Designing a minibinder against Hypoxic response protein 1

The target was Hypoxic response protein 1, from Archaea.

Target sequence: MKVKDFMSKKIVSLDINSKLEEVARVMGERRIGSIVITEEGKPKGIITERDMVIKVIAKGLDYRNLKAKDIMSYPLITINKERSLEEAAEVMLTKGIRRLIVMDEKGEMVGIITTSDLARSLAKEENLLLRAIAMYYEEGY

Starting binder sequence: GEEREVAFRNRDGRLVELRIRNAGLSDREIAEVAERASRGEDVSEEELEALGDFILELRAFIRSAKRRGVPEEALRAFLRELAEELKALRAQ

Predicted structure:
């Protein structure tokens, strides 16, 4: 199973100089938990709802004085679209993150893969848990 | 339970204790979400995220067991037993 077969191709992004107010508004209006931050159309970072809580609200900062670049997570953690879902799961595990930016061979951002996508890839199989365990031990079947 | 503790004898004969965290779900909740997903029934994004986190916890558990010298056959037997236990909860 490859990343490109399960990734979301719909990516919401905002410019690195966007006001943080706009980032928050788009999250709320689109009902999304993360936004890719771009500079001249190139992906540079990501902002999550958790970042808003931890980096702004919990620190008592005035969000009205902040731009996306001030709180984004950088550098992006990425995976090539041709890699396996198992490889994506290992990166998420080792980096302690729940989503990866998917890139093609030319370095273009082509999607986002998440822990929900991992679960969804297995959800259509009878005995999802047994399938997940078997995949680990029976890679190549 | 939100976690399960298990012990193995490793290849050196030493006792190795390991944990599997349920990512905030009980065993019954894991079984129920997996069953609904396998039948094509509605599963929320929140439920899928928790199941994905549990999948990552299982992979972390397996890596730790192998690193600490737990025999492959003992690990497989445990994972089969876990899967059977969760399957039994589904049948209720």
């Amino acid at each position: 199973m490859k990343v490109k077969d399960f990734m979301s191709k719909k990516i919401v992004s905002l410019d690195i100089n966007s006001k943080l107010e706009e980032v928050a508004r788009v999250m709320g209006e689109r009902r999304i938990g993360s936004i890719v931050i771009t500079e001249e159309g190139k992906p540079k970072g990501i902002i999550t709802e958790r970042d808003m809580v931890i980096k702004v609200i919990a620190k008592g900062l005035d969000y009205r004085n902040l731009k996306a670049k001030d709180i984004m997570s950088y550098p992006l953690i990425t995976i090539n679209k041709e890699r396996s879902l198992e490889e994506a799961a290992e990166v998420m595990l080792t980096k302690g993150i729940r989503r990866l930016i998917v890139m093609d061979e030319k370095g273009e951002m082509v999607g986002i893969i998440t822990t929900s996508d991992l679960a969804r890839s297995l959800a259509k199989e009878e005995n999802l848990l047994l399938r997940a365990i078997a995949m680990y031990y029976e890679e190549g079947y | 339970g939100e976690e399960r503790e298990v012990a193995f004898r490793n290849r050196d004969g030493r006792l190795v204790e390991l944990r599997i965290r349920n990512a905030g779900l009980s065993d019954r909740e894991i079984a129920e979400v997996a069953e609904r997903a396998s039948r094509g029934e509605d599963v929320s994004e929140e439920e899928l995220e928790a199941l994905g986190d549990f999948i990552l916890e299982l992979r972390a558990f397996i890596r730790s067991a192998k690193r600490r010298g737990v025999p492959e056959e003992a690990l497989r037997a445990f994972l089969r037993e876990l899967a059977e236990e969760l399957k039994a909860l589904r049948a209720q």

All structures and binding outcomes described here were predicted by computation, and none was measured.

1. The replacements A37L and I62V were together predicted to make the binder bind better, and this variant became the working design. In binder helix 1, Leu37 rested against target Ala123 as alanine had. In helix 2, Val62 gave up isoleucine's contact with target Tyr136, and binder Ser38 also lost a backbone hydrogen bond to target Ala123. These contacts did not explain the gain, and neither replacement could be credited alone.

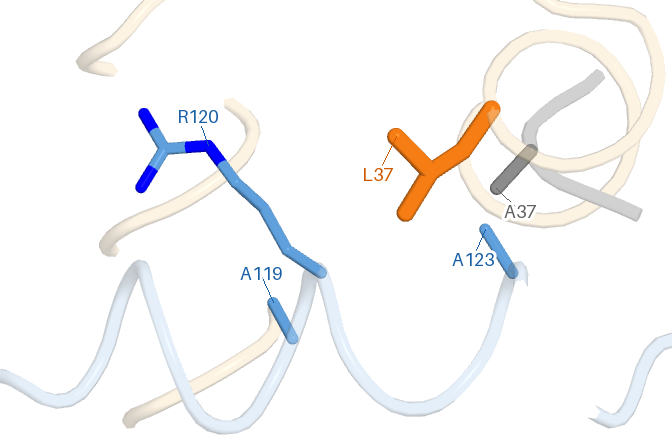
A37L beside target Ala119, Arg120 and Ala123, with the old side chain gray, the new one orange and target residues blue. Each close-up shows one of several predicted models, with close polar atoms joined by dashes; the text goes by what most predictions agree on, which may be fewer bonds.

2. With D53L and R80Y, binding was expected to stay about the same, so neither was kept. Binder position 53, in helix 2, exchanged a salt bridge to target Arg98 for packing against it. In helix 3, Tyr80 reached target Leu130, whereas arginine had held no steady contact. New nonpolar contact may have offset the lost charge pair.

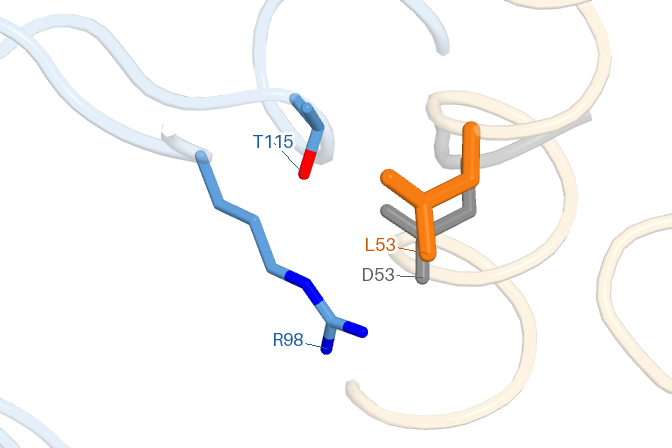
D53L with target Arg98 and Thr115.

3. The variant carrying G52T and R80M was predicted to bind far worse and was dropped. It could not be placed reliably on the target, leaving only the old contacts to interpret. Binder Arg80 had no stable partner, while Gly52 in helix 2 grazed target Thr115 and Ala119. Glycine allows helices to approach closely, so a branched threonine may not have fitted, although its effect was not isolated.

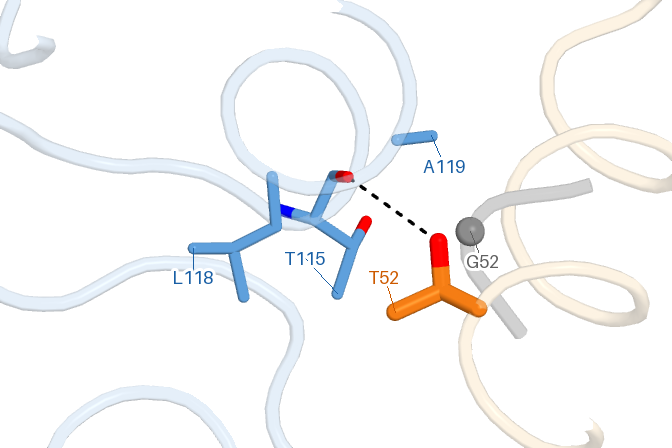
G52T with target Thr115, Leu118 and Ala119.

4. Combining E45L with K87I was expected to hurt greatly, and the working design stood. No trustworthy arrangement of the complex emerged. Binder Glu45, in helix 2, had formed a hydrogen bond to target Ser116 and a salt bridge to target Arg120, neither of which a leucine side chain can make. That loss seemed the likelier cause, since Lys87 in binder helix 3 had only brushed target Leu130.

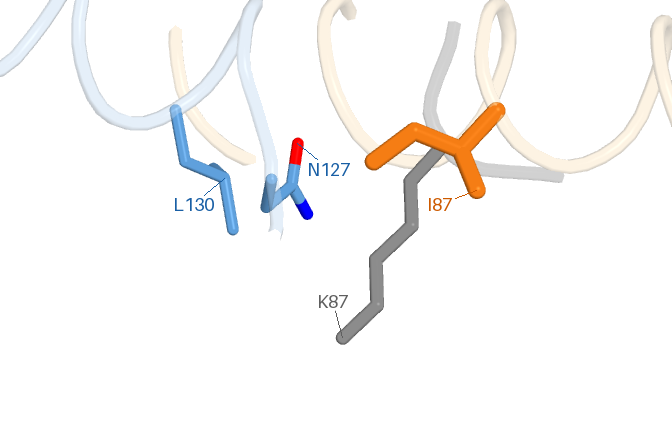
K87I near target Asn127 and Leu130.

5. The single replacement R59F gave a variant predicted to bind far better, which became the working design. Arg59, in binder helix 2, had formed salt bridges with target Glu86 and Glu90 and touched Ala89. Phenylalanine instead nestled among target Glu86, Ala89, Leu128, Leu129, Ala132, Met135 and Tyr136. The nearby acids made arginine look like a natural partner, but most of this pocket was hydrophobic. Burying a ring there was apparently worth more than the salt bridges, which must compete with water.

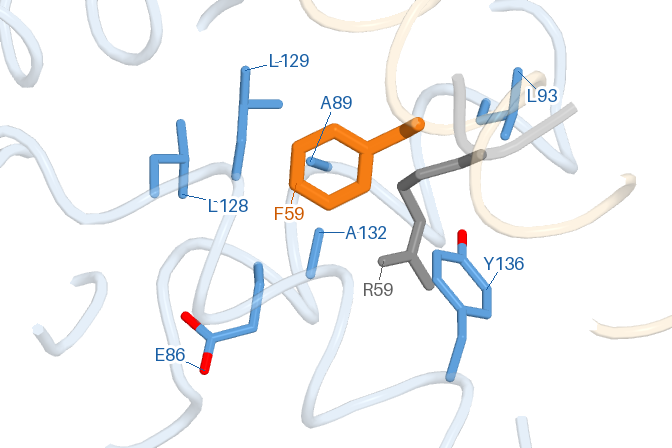
R59F among target Glu86, Ala89, Leu93, Leu128, Leu129, Ala132 and Tyr136.

6. K66M with R76L was expected to hurt badly and was not retained. Met66, in binder helix 2, still lay against target Tyr136 and Tyr137, and Leu76, in helix 3, still met target Ile133. However, binder positions 66 and 70 lost backbone hydrogen bonds to target Tyr137, and binder Phe59 lost touch with target Leu128 and Leu129. The pair may have unsettled the seating of helix 2.

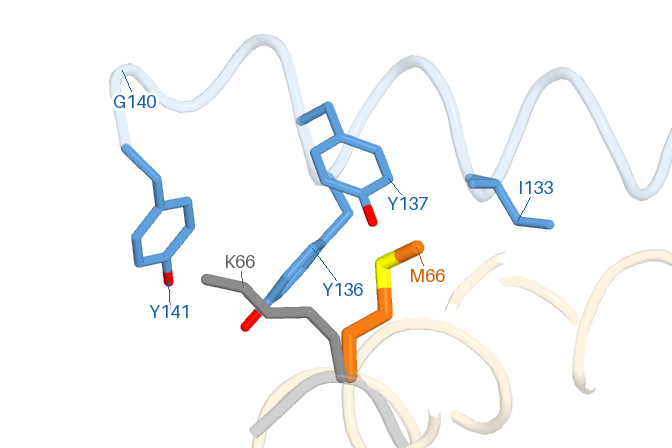
K66M with target Ile133, Tyr136, Tyr137 and Tyr141.

7. The A65Y variant was predicted to bind far worse and was set aside. Ala65, in binder helix 2, had been just within reach of target Tyr137, yet the larger tyrosine found no lasting contact. Along the same helix, Leu51, Ile55 and Phe59 lost contact with target Leu122, Leu118 and Glu86, respectively. The added bulk probably disturbed the helix's fit without offering anything in return.

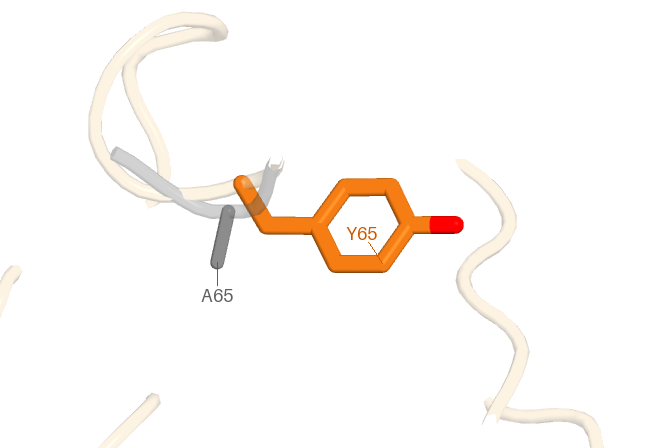
A65Y, with the old binder laid onto the new pose and no target residue close enough to draw.

8. Introducing L56R and L58V into helix 2 was expected to hurt severely, so both were discarded. Binder Leu56 had sat against target Ala89, Met92 and Thr115. Arginine added hydrogen bonds to the backbone of target Met92 and Ile97, but brought its positive charge close to target Arg98. Binder Val58 preserved leucine's contact with target Leu129, so a charge in a largely nonpolar site, next to a like charge, was the more plausible problem.

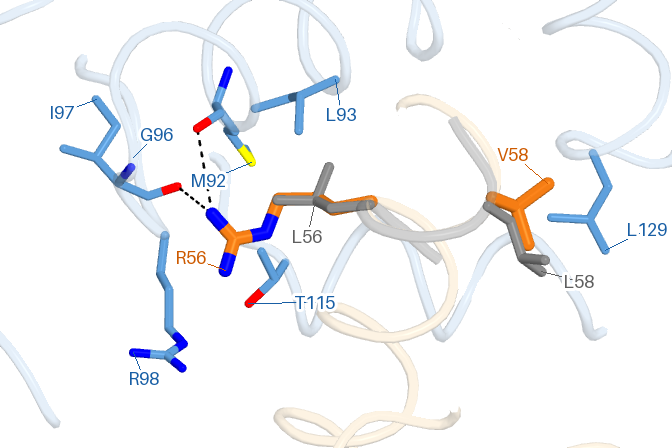
L56R and L58V with target residues including Met92, Ile97, Arg98, Thr115 and Leu129.

9. R67H and L75Q left predicted binding essentially unchanged and were not carried forward. Binder position 67 had no steady target partner with either side chain. In helix 3, Gln75 traded leucine's packing against target Ile133 and Tyr137 for a hydrogen bond to that tyrosine. Binder helix 1 gained contacts while helix 2 lost some, suggesting a roughly even exchange.

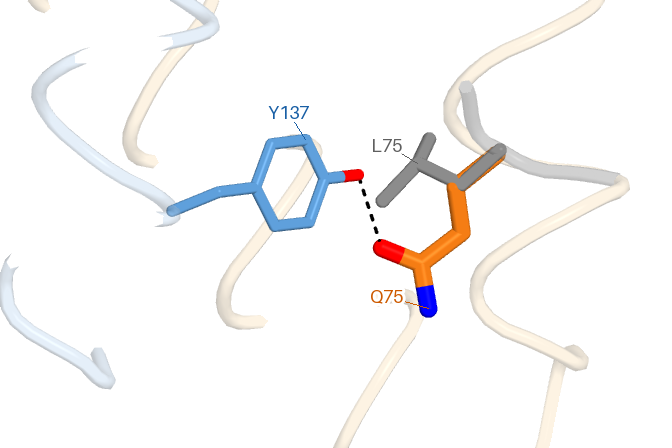
L75Q beside target Tyr137, with the old binder laid onto the new pose.

10. A variant with I55Q and R63Q was predicted to bind far worse and was abandoned. Its position on the target was too uncertain to read new contacts. In binder helix 2, Ile55 had covered target Leu118, Ala119 and Leu122, while Arg63 had paired with target Glu90 and leaned on Tyr136. Glutamine would put a polar group on the hydrophobic patch and remove the charge from the salt bridge. Either could have caused the decline.

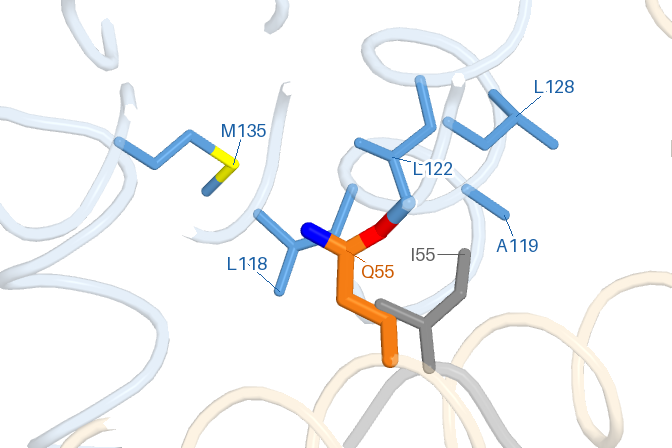
I55Q among target Leu118, Ala119, Leu122, Leu128 and Met135.

11. Together, E45Y and R76A were expected to hurt greatly, leaving the working design as it was. Binder Tyr45 lost glutamate's salt bridge to target Arg120, and binder Ala76 no longer reached target Ile133. The binder shifted, and its Leu51 and Ile55 came away from target Leu122. The original side chains may have helped hold the hydrophobic middle of the interface in register.

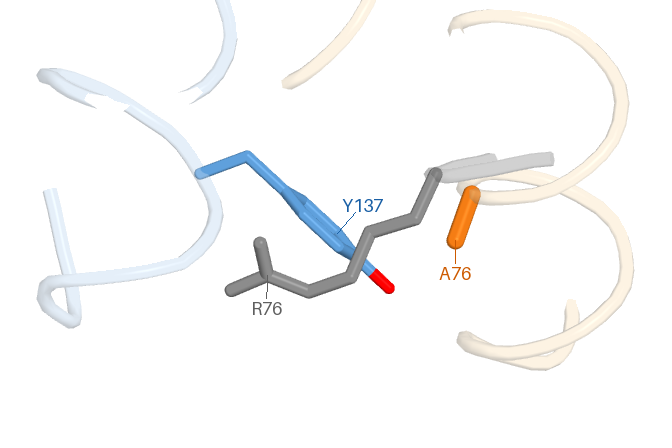
R76A near target Tyr137, with the old binder superimposed on the new pose.

12. E17R and I20L were expected to help, and both entered the working design. These positions lay in binder strand 2 and had no steady contact with the target before or after. Elsewhere, binder Arg63 gained a hydrogen bond to target Thr94. An indirect effect through the binder's own fold was possible, but the contacts did not reveal how, or which replacement mattered.

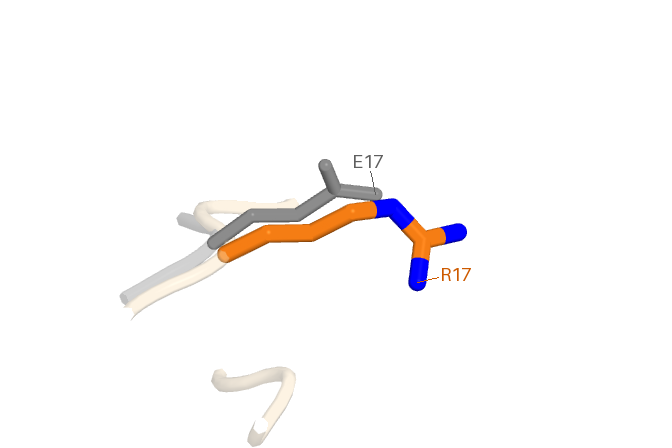
E17R, with no target residue near enough to be drawn.

13. With R63L and R76L, the binder was predicted to bind far worse, and neither was adopted. Binder Leu63 touched target Glu90 and Met135, but could not reproduce arginine's salt bridge to Glu90 or hydrogen bond to Thr94. Binder Leu76 stayed against target Ile133 while forfeiting a salt bridge to Glu138. The link between binder Glu45 and target Arg120 also disappeared. Nonpolar contact seemed a poor substitute for these charge pairs.

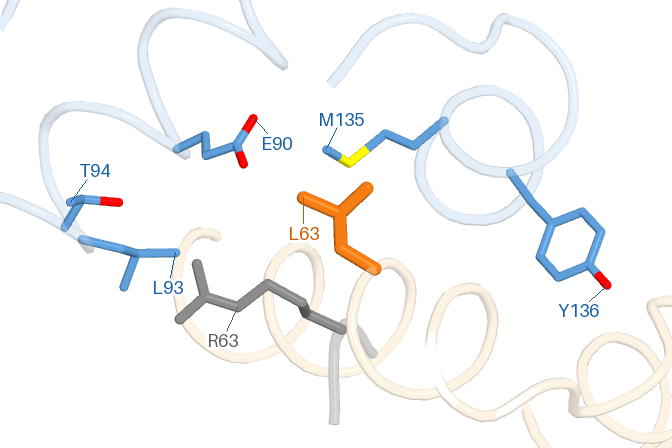
R63L with target Glu90, Leu93, Thr94, Met135 and Tyr136.

14. The L58W and K66S variant was predicted to bind about as well as the working design, which was retained. Binder Trp58 kept contact with target Leu129, hydrogen-bonded to its backbone and reached Ile133. Binder Ser66 maintained hydrogen bonds to target Tyr136 and Tyr137 but no longer packed against the former. Binder Arg63 lost its polar links to target Glu90 and Thr94, so gains and losses may have cancelled.

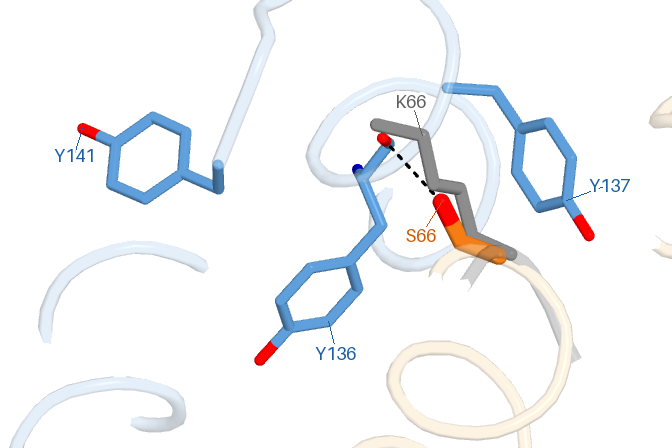
K66S beside target Tyr136, Tyr137 and Tyr141.

15. On its own, L48I was expected neither to help nor to hurt appreciably, and it was not kept. Ile48, in binder helix 2, lay against target Ser116 and Arg120 just as leucine had. This site appeared to tolerate different branching in a nonpolar side chain of the same size.

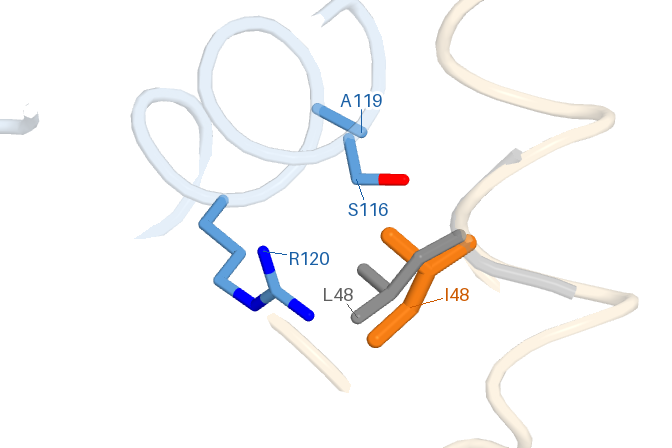
L48I with target Ser116, Ala119 and Arg120.

16. Pairing L48I with F59W produced a variant predicted to bind worse, which was dropped. Binder Ile48 again preserved its contacts, and its neutrality alone pointed to F59W as the cause. Binder Trp59 occupied much the same pocket as phenylalanine and added hydrogen bonds to target Glu90 and Tyr136, but lost target Leu129. The larger ring probably fitted less well, and the extra hydrogen bonds did not appear to compensate.

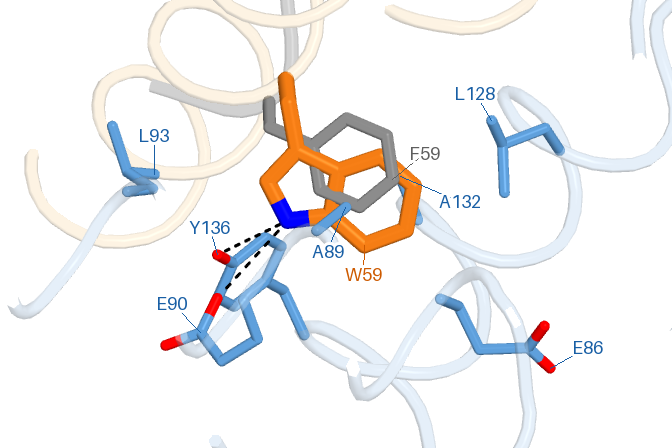
F59W among target Glu86, Ala89, Glu90, Leu128, Ala132 and Tyr136.

The best design overall was variant 12, which carried E17R, I20L, A37L, R59F and I62V. It was predicted to bind far better than the starting binder, with a confidently modelled interface.

Final binder sequence: GEEREVAFRNRDGRLVRLRLRNAGLSDREIAEVAERLSRGEDVSEEELEALGDFILELFAFVRSAKRRGVPEEALRAFLRELAEELKALRAQ

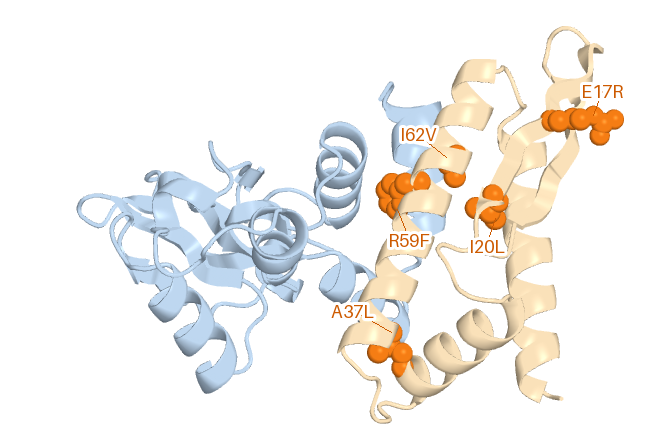
The whole final complex, with the target pale blue, the binder pale orange and side chains that differ from the start as orange spheres.

The predictions favored a binder with a hydrophobic face along helix 2. The clearest preference was at binder position 59, where phenylalanine suited the pocket around target Ala89, Leu128, Ala132 and Tyr136 better than arginine or, apparently, tryptophan. Binder Leu51, Ile55 and Leu56 extended that face across target Met92, Leu118, Ala119 and Leu122, and position 48 of the binder accepted leucine or isoleucine. Helix 3 helped cover target Ile133 and Tyr137.

Around this core, the predictions favored keeping complementary charges: binder Glu45 with target Arg120, binder Arg63 with target Glu90, and binder Arg76 with target Glu138. That evidence came from paired replacements and was therefore less direct. The predictions argued against tyrosine at binder position 65 and, again from pairs, against threonine at 52, glutamine at 55, arginine at 56 and methionine at 66.